Biochemist: What are we starting from?

Structural biologist: A 70-residue minibinder and its target, a FlgN family protein from Desulfatibacillum. All structures and binding changes here are computed predictions, with no measurement to confirm them.

Target: MKHTPNNSRCGKDLAAPSSPDEFCNLTEQKAGLLGKYSEATHEINSALDEEDFSKVPVGIKKRREVIKRVNILDKKIEQAMFVLRMDCLSEKDQERVEESIKHIEEIVSLLIADEQKCLSRVRARYDAAKSGILDMQEKRKMSRGYRFNNGPRAARFVDSQVG

Starting binder: MDKIRFILAIIGLLIARVGDKELIEEYEKLMKEEYDNPNFEKRADELFDKVEEKAKKRLKKSKSFKKILF

This is the structural model for those sequences.
């Protein structure tokens, strides 16, 4: 029978299946995904500036797919963090883990700034589009003398589920 | 491009970020009605303001290290 009383000392006897290498690899994968999210945001901004209707849903779809993958990855990162024993790591490995966390924080800050700019653009484009709707409806009433009762059937511009 | 469809695409962009079930249902109703809704502009304005407010609120909370992607 094993009789080591020190298995609770620092967790060396309980070797974690996850190493600092796994945690850092997962966070690097997340950084890559967040970069793709940023690229899609820039595509949406360009589409809004160009009034290119067809590109806006494409960018939305790309961001949604990234969010799905990030959510899956975050569960893995959370598990890797849970088993990571920082107080048992070498100083070098502690620095690596801390640097990986800082890297994600920096990317998140950039994404927040990008989203703030995107929201401002969305408001401006919405107001401009609204003005065009009012003008068009008034012109149709005056120029034809009849109600325009043949509305086109709606086409979906967003995914049939959550857009 | 049809301006009403562009407005719906813009609102859809914000809806995707917020993920609020009640707002999604309101958006889907507005999308189905389009030109058949004599109050389209009013309802689009109301929905946009609600979704914009919620997106801004979530973005302020995202300054912590929580998930930022809505």
């Amino acid at each position: 029978m094993k009789h080591t009383p020190n298995n609770s000392r620092c967790g060396k006897d309980l070797a974690a299946p996850s190493s600092p290498d796994e945690f850092c690899n997962l966070t690097e994968q997340k950084a890559g995904l967040l970069g793709k999210y940023s690229e899609a945001t820039h595509e949406i901004n360009s589409a809004l500036d160009e009034e290119d209707f067809s590109k806006v849903p494409v960018g939305i779809k790309k961001r949604r797919e990234v969010i799905k993958r990030v959510n899956i990855l975050d569960k893995k990162i959370e598990q890797a963090m849970f088993v990571l024993r920082m107080d048992c790591l070498s100083e070098k490995d502690q620095e690596r883990v801390e640097e990986s966390i800082k890297h994600i924080e920096e990317i998140v800050s950039l994404l927040i700034a990008d989203e703030q700019k995107c929201l401002s653009r969305v408001r401006a484009r919405y107001d401009a589009a609204k003005s065009g709707i009012l003008d068009m409806q008034e012109k149709r009433k005056m120029s034809r003398g009849y109600r325009f009762n043949n509305g086109p059937r709606a086409a979906r511009f967003v995914d049939s589920q959550v857009g | 491009m049809d301006k009403i469809r562009f407005i719906l695409a813009i609102i859809g962009l914000l809806i995707a970020r917020v993920g609020d079930k009640e707002l999604i249902e309101e958006y889907e109703k507005l999308m189905k009605e389009e030109y058949d809704n004599p109050n389209f502009e009013k309802r689009a304005d109301e929905l946009f303001d609600k979704v914009e407010e919620k997106a801004k609120k979530r973005l302020k909370k995202s300054k912590s290290f929580k998930k930022i992607l809505f």

The binder's first helix lies against target residues including Phe53, Ile44, Val122 and Tyr126. Its third helix runs along the target from Ile133 to Ile112, and its tail reaches the target's Val108 and Leu111.

Biochemist: What does mutating the binder's lysine 3 to arginine do?

Structural biologist: The variant is predicted to bind worse. In the first helix, lysine grazes the target's Ala129 and Ile133, while arginine grazes Ala129 and Gly132. Such faint contacts don't explain the loss.

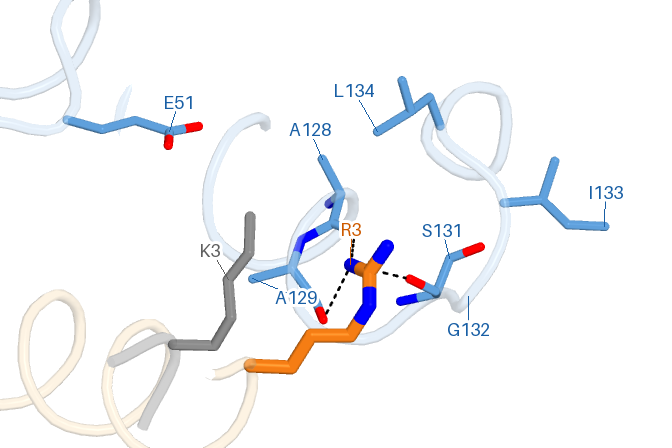
Lysine 3 to arginine near target Ala129, Gly132 and Ile133, with the old side chain gray, the new one orange and target residues blue. Each close-up shows one of several predicted models, with close polar atoms joined by dashes; the description keeps to bonds found in a majority of the models.

Biochemist: And leucine 13 to glutamine?

Structural biologist: It comes out about level in the prediction, so we keep the parent sequence. Leucine packs against the target's Ile44, Ile60 and Val122. Glutamine keeps Ile44, adds Leu48 and hydrogen-bonds to Asn45, perhaps offsetting the lost hydrophobic contact.

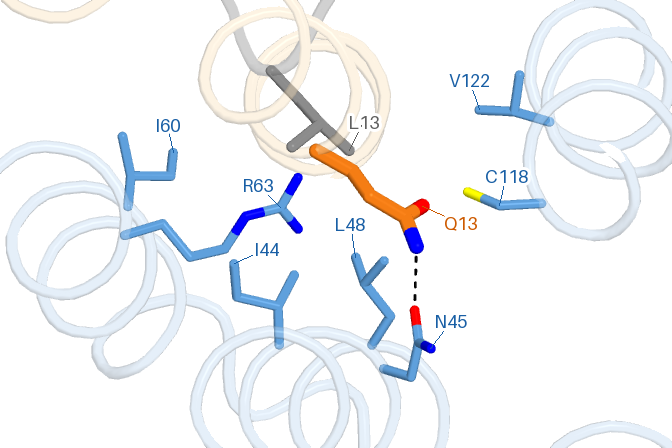
Leucine 13 to glutamine among target Ile44, Asn45, Leu48, Ile60 and Val122.

Biochemist: What about arginine 17 to isoleucine?

Structural biologist: That falls behind in the prediction. Arginine forms a salt bridge with the target's Glu115 and rests on Cys118, whereas isoleucine hardly reaches the surface. The bridge apparently outweighs any repulsion from the target's nearby Arg63.

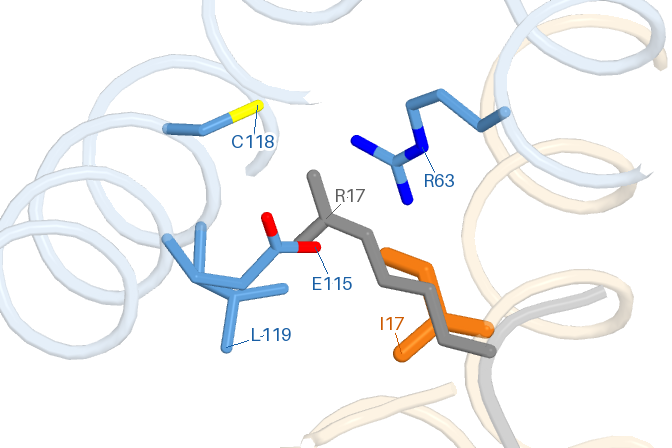
Arginine 17 to isoleucine beside target Arg63, Glu115 and Cys118.

Biochemist: Methionine 1 to valine?

Structural biologist: Predicted binding is essentially unchanged, and the parent sequence stays. Valine only brushes the target's Phe53, where methionine packs, but the binder shifts and gains contacts elsewhere that may compensate.

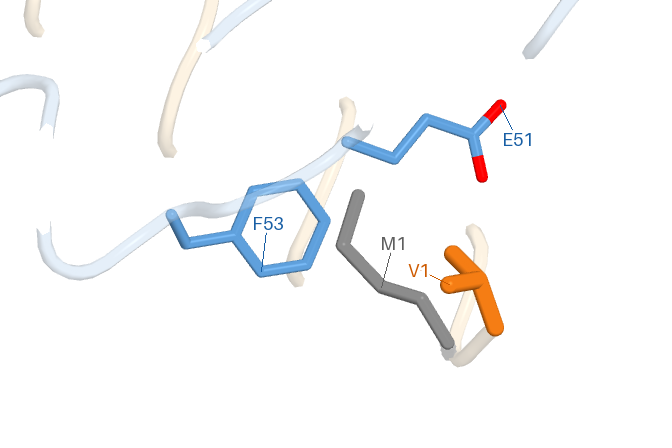
Methionine 1 to valine near target Glu51 and Phe53, with the old binder laid onto the new pose.

Biochemist: How does glutamate 52 to proline fare?

Structural biologist: It is predicted to bind far worse. Glutamate, in the third helix, makes a salt bridge with the target's Arg123, and the variant has no reliable placement. Proline removes the charge and may also distort the helix.

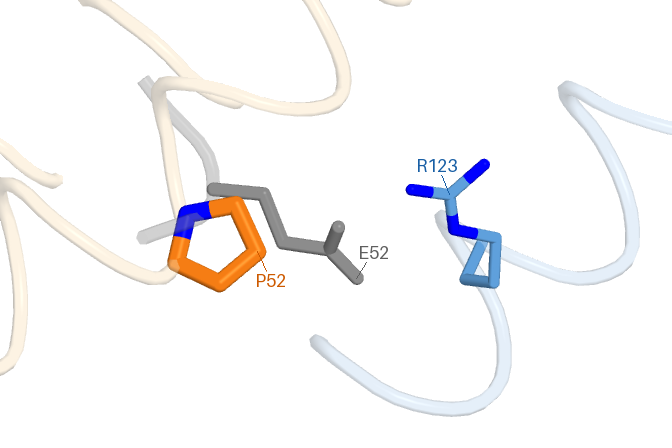
Glutamate 52 to proline near target Arg123, with the variant laid onto the earlier pose.

Biochemist: And glutamate 52 to lysine?

Structural biologist: This too comes out far behind in the prediction, with an uncertain pose. Lysine suits helices but would put a positive charge beside the target's Arg123. Both mutations remove the salt bridge, a likely shared cause.

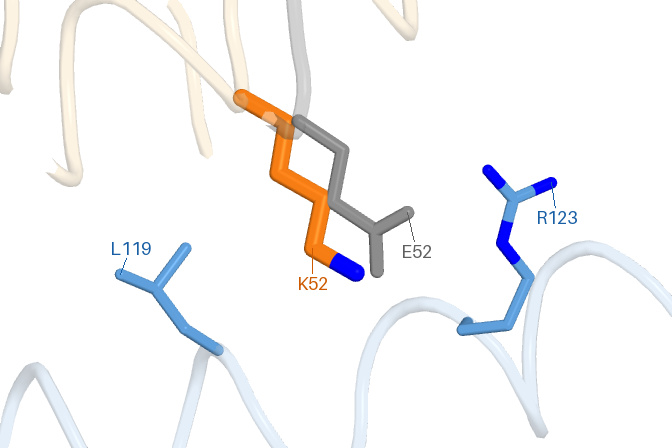
Glutamate 52 to lysine beside target Leu119 and Arg123.

Biochemist: What about leucine 69 to phenylalanine?

Structural biologist: It is predicted to bind far better and becomes the parent sequence. This tail leucine has no lasting contact, while phenylalanine settles against the target's Leu34, Tyr37, Ile67 and Val70. The larger ring plausibly anchors the tail on that hydrophobic patch.

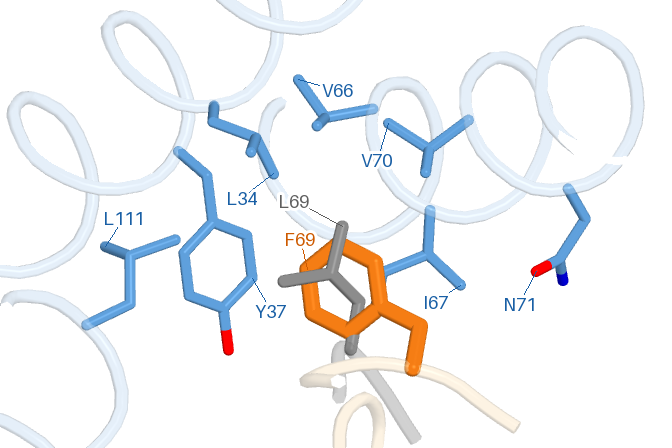
Leucine 69 to phenylalanine among target Leu34, Tyr37, Ile67 and Val70.

Biochemist: Suppose we combine leucine 8 to valine, leucine 14 to glycine, lysine 66 to asparagine and lysine 67 to arginine.

Structural biologist: The combination comes out behind in the prediction. The pose shifts, and glycine loses leucine's packing on the target's Leu119 and Val122. Asparagine gains a hydrogen bond to the target's Ser109, while positions 8 and 67 make little contact either way. Glycine, which also destabilizes helices, is a suspect, but its effect isn't isolated.

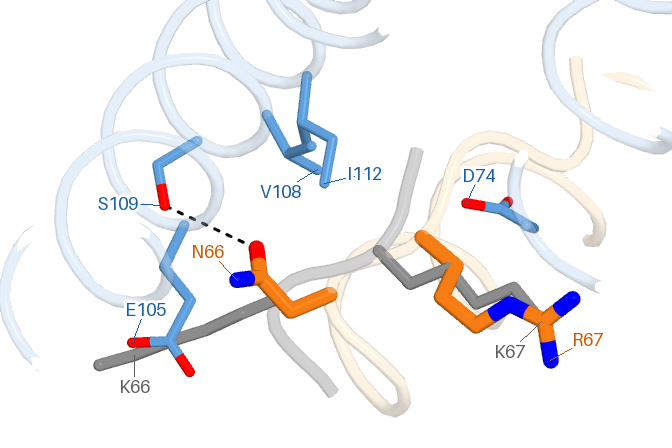
Lysine 66 to asparagine and lysine 67 to arginine near target Val108, Ser109 and Ile112.

Biochemist: Glutamate 41 to arginine?

Structural biologist: Predicted binding gets worse. Glutamate, in the third helix, lies against the target's Lys130; arginine leaves it and only skims Leu134 and Gln137. A positive charge may be unwelcome beside that lysine.

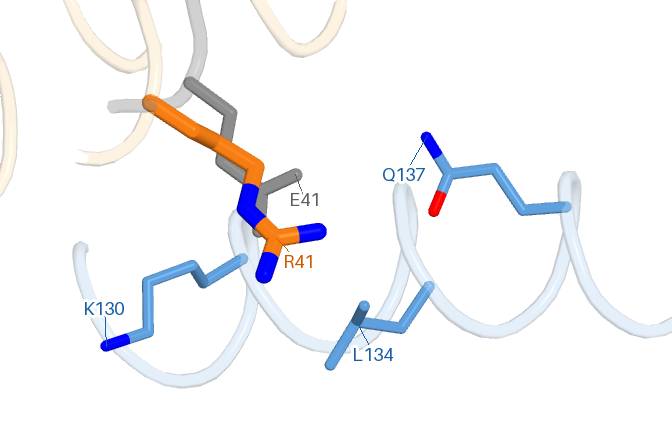
Glutamate 41 to arginine near target Lys130, Leu134 and Gln137.

Biochemist: What about lysine 3 to phenylalanine, phenylalanine 6 to valine, leucine 14 to phenylalanine and leucine 59 to tyrosine together?

Structural biologist: That variant is predicted to bind far worse. All four original residues pack against the target, and afterward no dependable pose emerges. Three new rings could crowd the interface while valine leaves a gap, but we can't apportion blame.

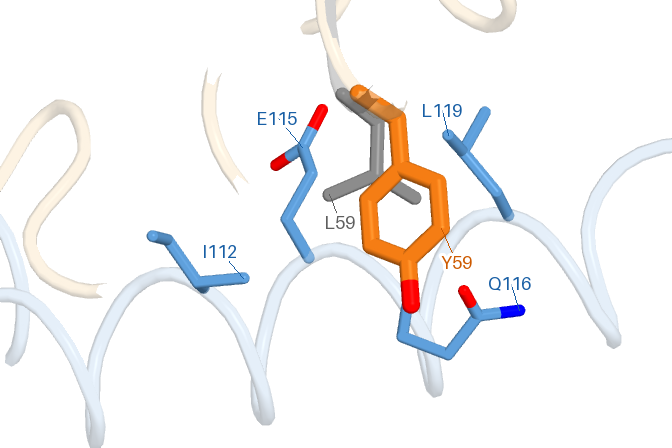
Leucine 59 to tyrosine near target Glu115, Gln116 and Leu119, with the variant laid onto the earlier pose.

Biochemist: And phenylalanine 6 to methionine?

Structural biologist: It comes out ahead in the prediction and becomes the parent sequence. Methionine keeps the target's Phe53 and Ala129 and trades Leu48 for Glu51. Its flexible hydrophobic chain may fit more easily than a rigid ring, though new contacts from the binder's Phe65 could also contribute.

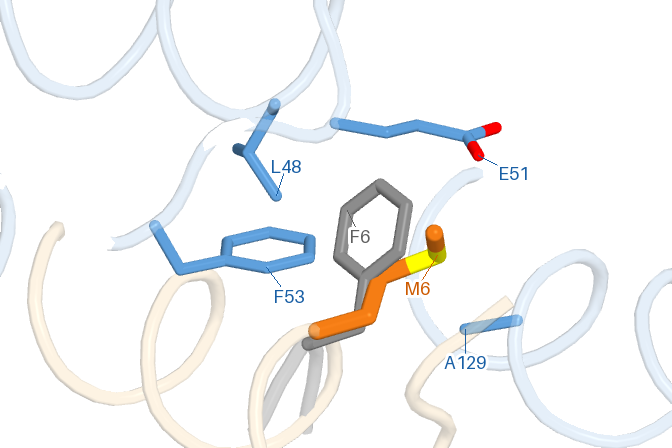
Phenylalanine 6 to methionine among target Leu48, Glu51, Phe53 and Ala129.

Biochemist: Leucine 59 to valine?

Structural biologist: This one is predicted to bind worse. Both residues touch the target's Ile112, Glu115, Gln116 and Leu119, so those contacts don't explain it. Valine is shorter and less suited to a helix, either of which might matter.

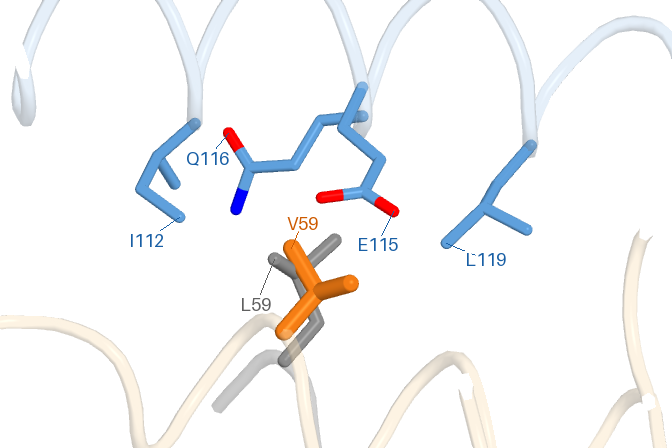
Leucine 59 to valine against target Ile112, Glu115, Gln116 and Leu119.

Biochemist: What happens with arginine 5 to glutamate?

Structural biologist: It lands far behind in the prediction. Both side chains pack on the target's Phe53, although the binder loses some contacts near its tail. Arginine may suit the aromatic ring better, since a positive charge can interact favorably with its face.

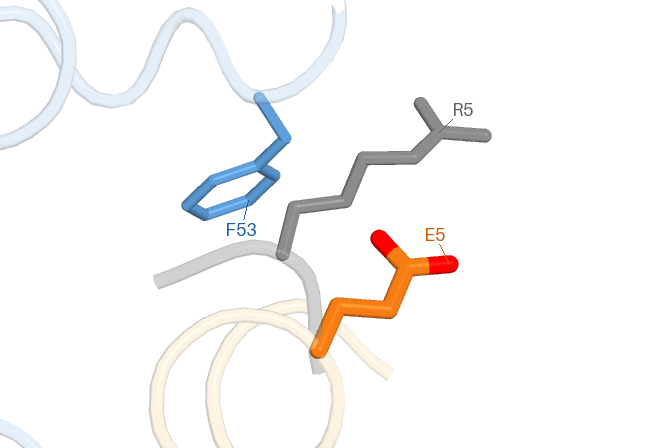
Arginine 5 to glutamate beside target Phe53.

Biochemist: And isoleucine 24 to aspartate?

Structural biologist: The variant is predicted to bind worse. Isoleucine, in the second helix, only grazes the target's Arg64, and aspartate forms a salt bridge with it. That gain may be outweighed by aspartate's poor fit in a helix, or by the binder's Leu59 losing the target's Leu119.

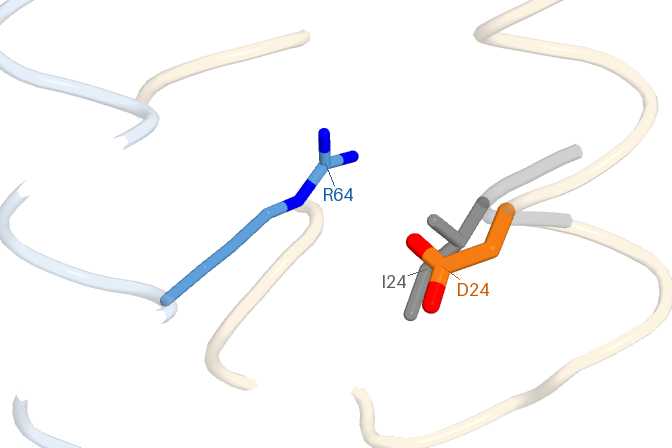
Isoleucine 24 to aspartate beside target Arg64.

Biochemist: Now take lysine 3 to aspartate, leucine 13 to tyrosine, glutamate 41 to isoleucine and phenylalanine 65 to tyrosine.

Structural biologist: Together they are predicted to bind better, giving a new parent sequence. The pose shifts, and position 3 moves from the target's Lys130 to Ala129, Gly132 and Ile133. Tyr13 keeps the target's Ile44, packs on Arg63 and Val122, and hydrogen-bonds to Asn45, which suits a ring with a polar tip. Position 41 stays on the target's Lys130, while position 65 loses its steady contacts. No single mutation can take the credit.

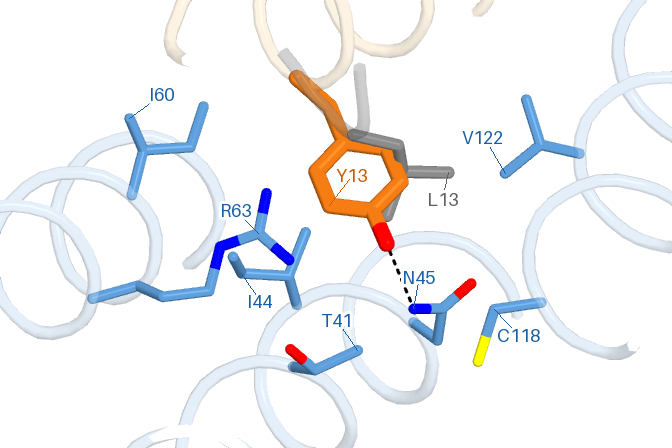
Leucine 13 to tyrosine among target Ile44, Asn45, Arg63 and Val122.

Biochemist: What of aspartate 2 to glutamate, aspartate 3 to glutamate, isoleucine 4 to valine and lysine 56 to asparagine?

Structural biologist: The set comes out behind in the prediction. Positions 3, 4 and 56 keep their contacts, but Glu2 approaches the target's negative Glu51, and the binder's Arg5 and Met6 lose some packing. Repulsion is possible, though the mutations can't be separated.

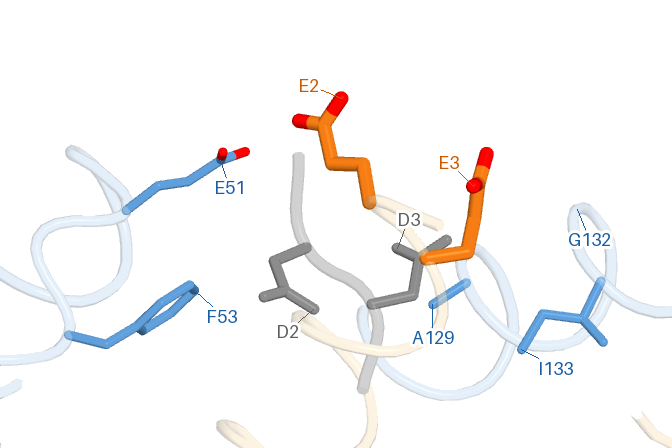
Aspartate 2 to glutamate and aspartate 3 to glutamate near target Glu51, Ala129 and Ile133.

Biochemist: Phenylalanine 48 to alanine?

Structural biologist: It is predicted to bind worse. The ring, in the third helix, packs on the target's Arg123 and Tyr126, while alanine scarcely reaches Tyr126. The binder's Asp49 also loses its salt bridge to Arg123, suggesting that the ring helps position that arginine.

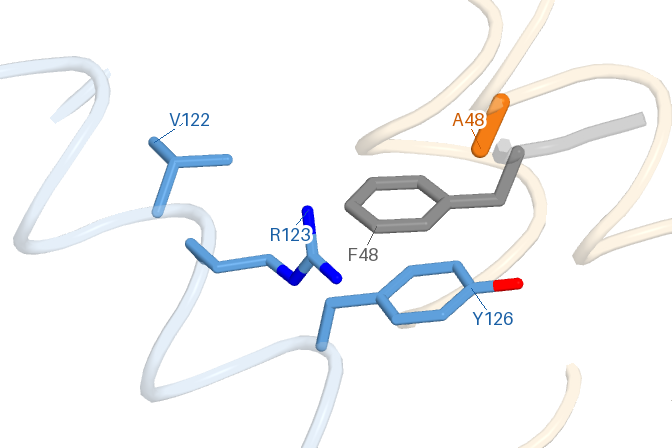
Phenylalanine 48 to alanine beside target Arg123 and Tyr126.

Biochemist: And arginine 5 to glutamate in this parent sequence?

Structural biologist: Again it comes out behind in the prediction, though less severely. This time glutamate loses steady contact with the target's Phe53. Both results are consistent with arginine being the better partner for that ring.

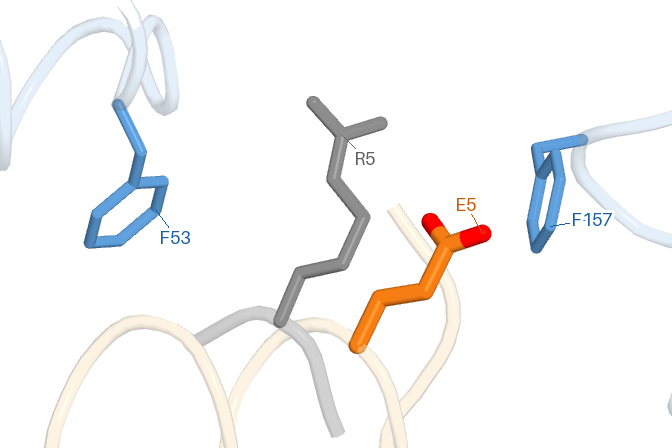
Arginine 5 to glutamate near target Phe53 and Phe157.

Biochemist: Which design is best overall?

Structural biologist: The one carrying leucine 69 to phenylalanine, phenylalanine 6 to methionine, lysine 3 to aspartate, leucine 13 to tyrosine, glutamate 41 to isoleucine and phenylalanine 65 to tyrosine. It is predicted to bind far better than the start, with a confidently modelled interface.

Final binder: MDDIRMILAIIGYLIARVGDKELIEEYEKLMKEEYDNPNFIKRADELFDKVEEKAKKRLKKSKSYKKIFF

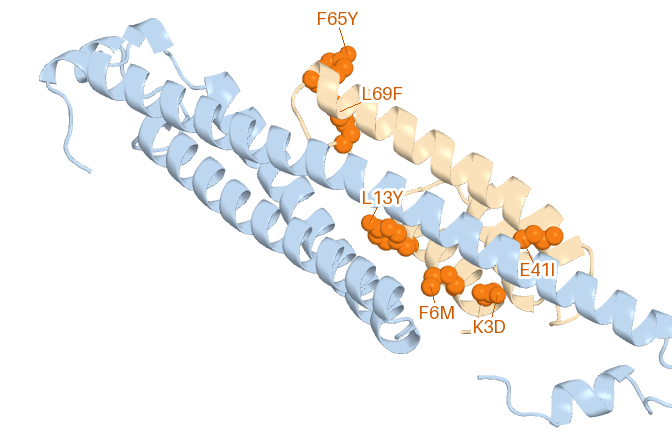
The final complex, with the target pale blue, the binder pale orange and side chains that differ from the start as orange spheres.

Biochemist: So what does this target want from a binder?

Structural biologist: The predictions favor hydrophobic packing supported by matched charges. In the first helix, they favor Arg5 and a flexible Met6 against the target's Phe53, and Arg17 paired with its Glu115. Position 13 accommodates a polar tip toward the target's Asn45. In the third helix, they favor the ring of Phe48 on the target's Tyr126, an acidic Glu52 facing its Arg123, and leucine over valine at 59.

They also favor an aromatic tail on the target's patch of Tyr37, Ile67 and Val70. Phe69 brings that gain, although the neighboring Phe70 occupies the patch in the final model.

They argue against reversing the charge at binder positions 5, 41 or 52, putting proline at 52, and shortening the side chains at 17, 48 or 59. Even a new salt bridge, as with aspartate at 24, can come with weaker predicted binding.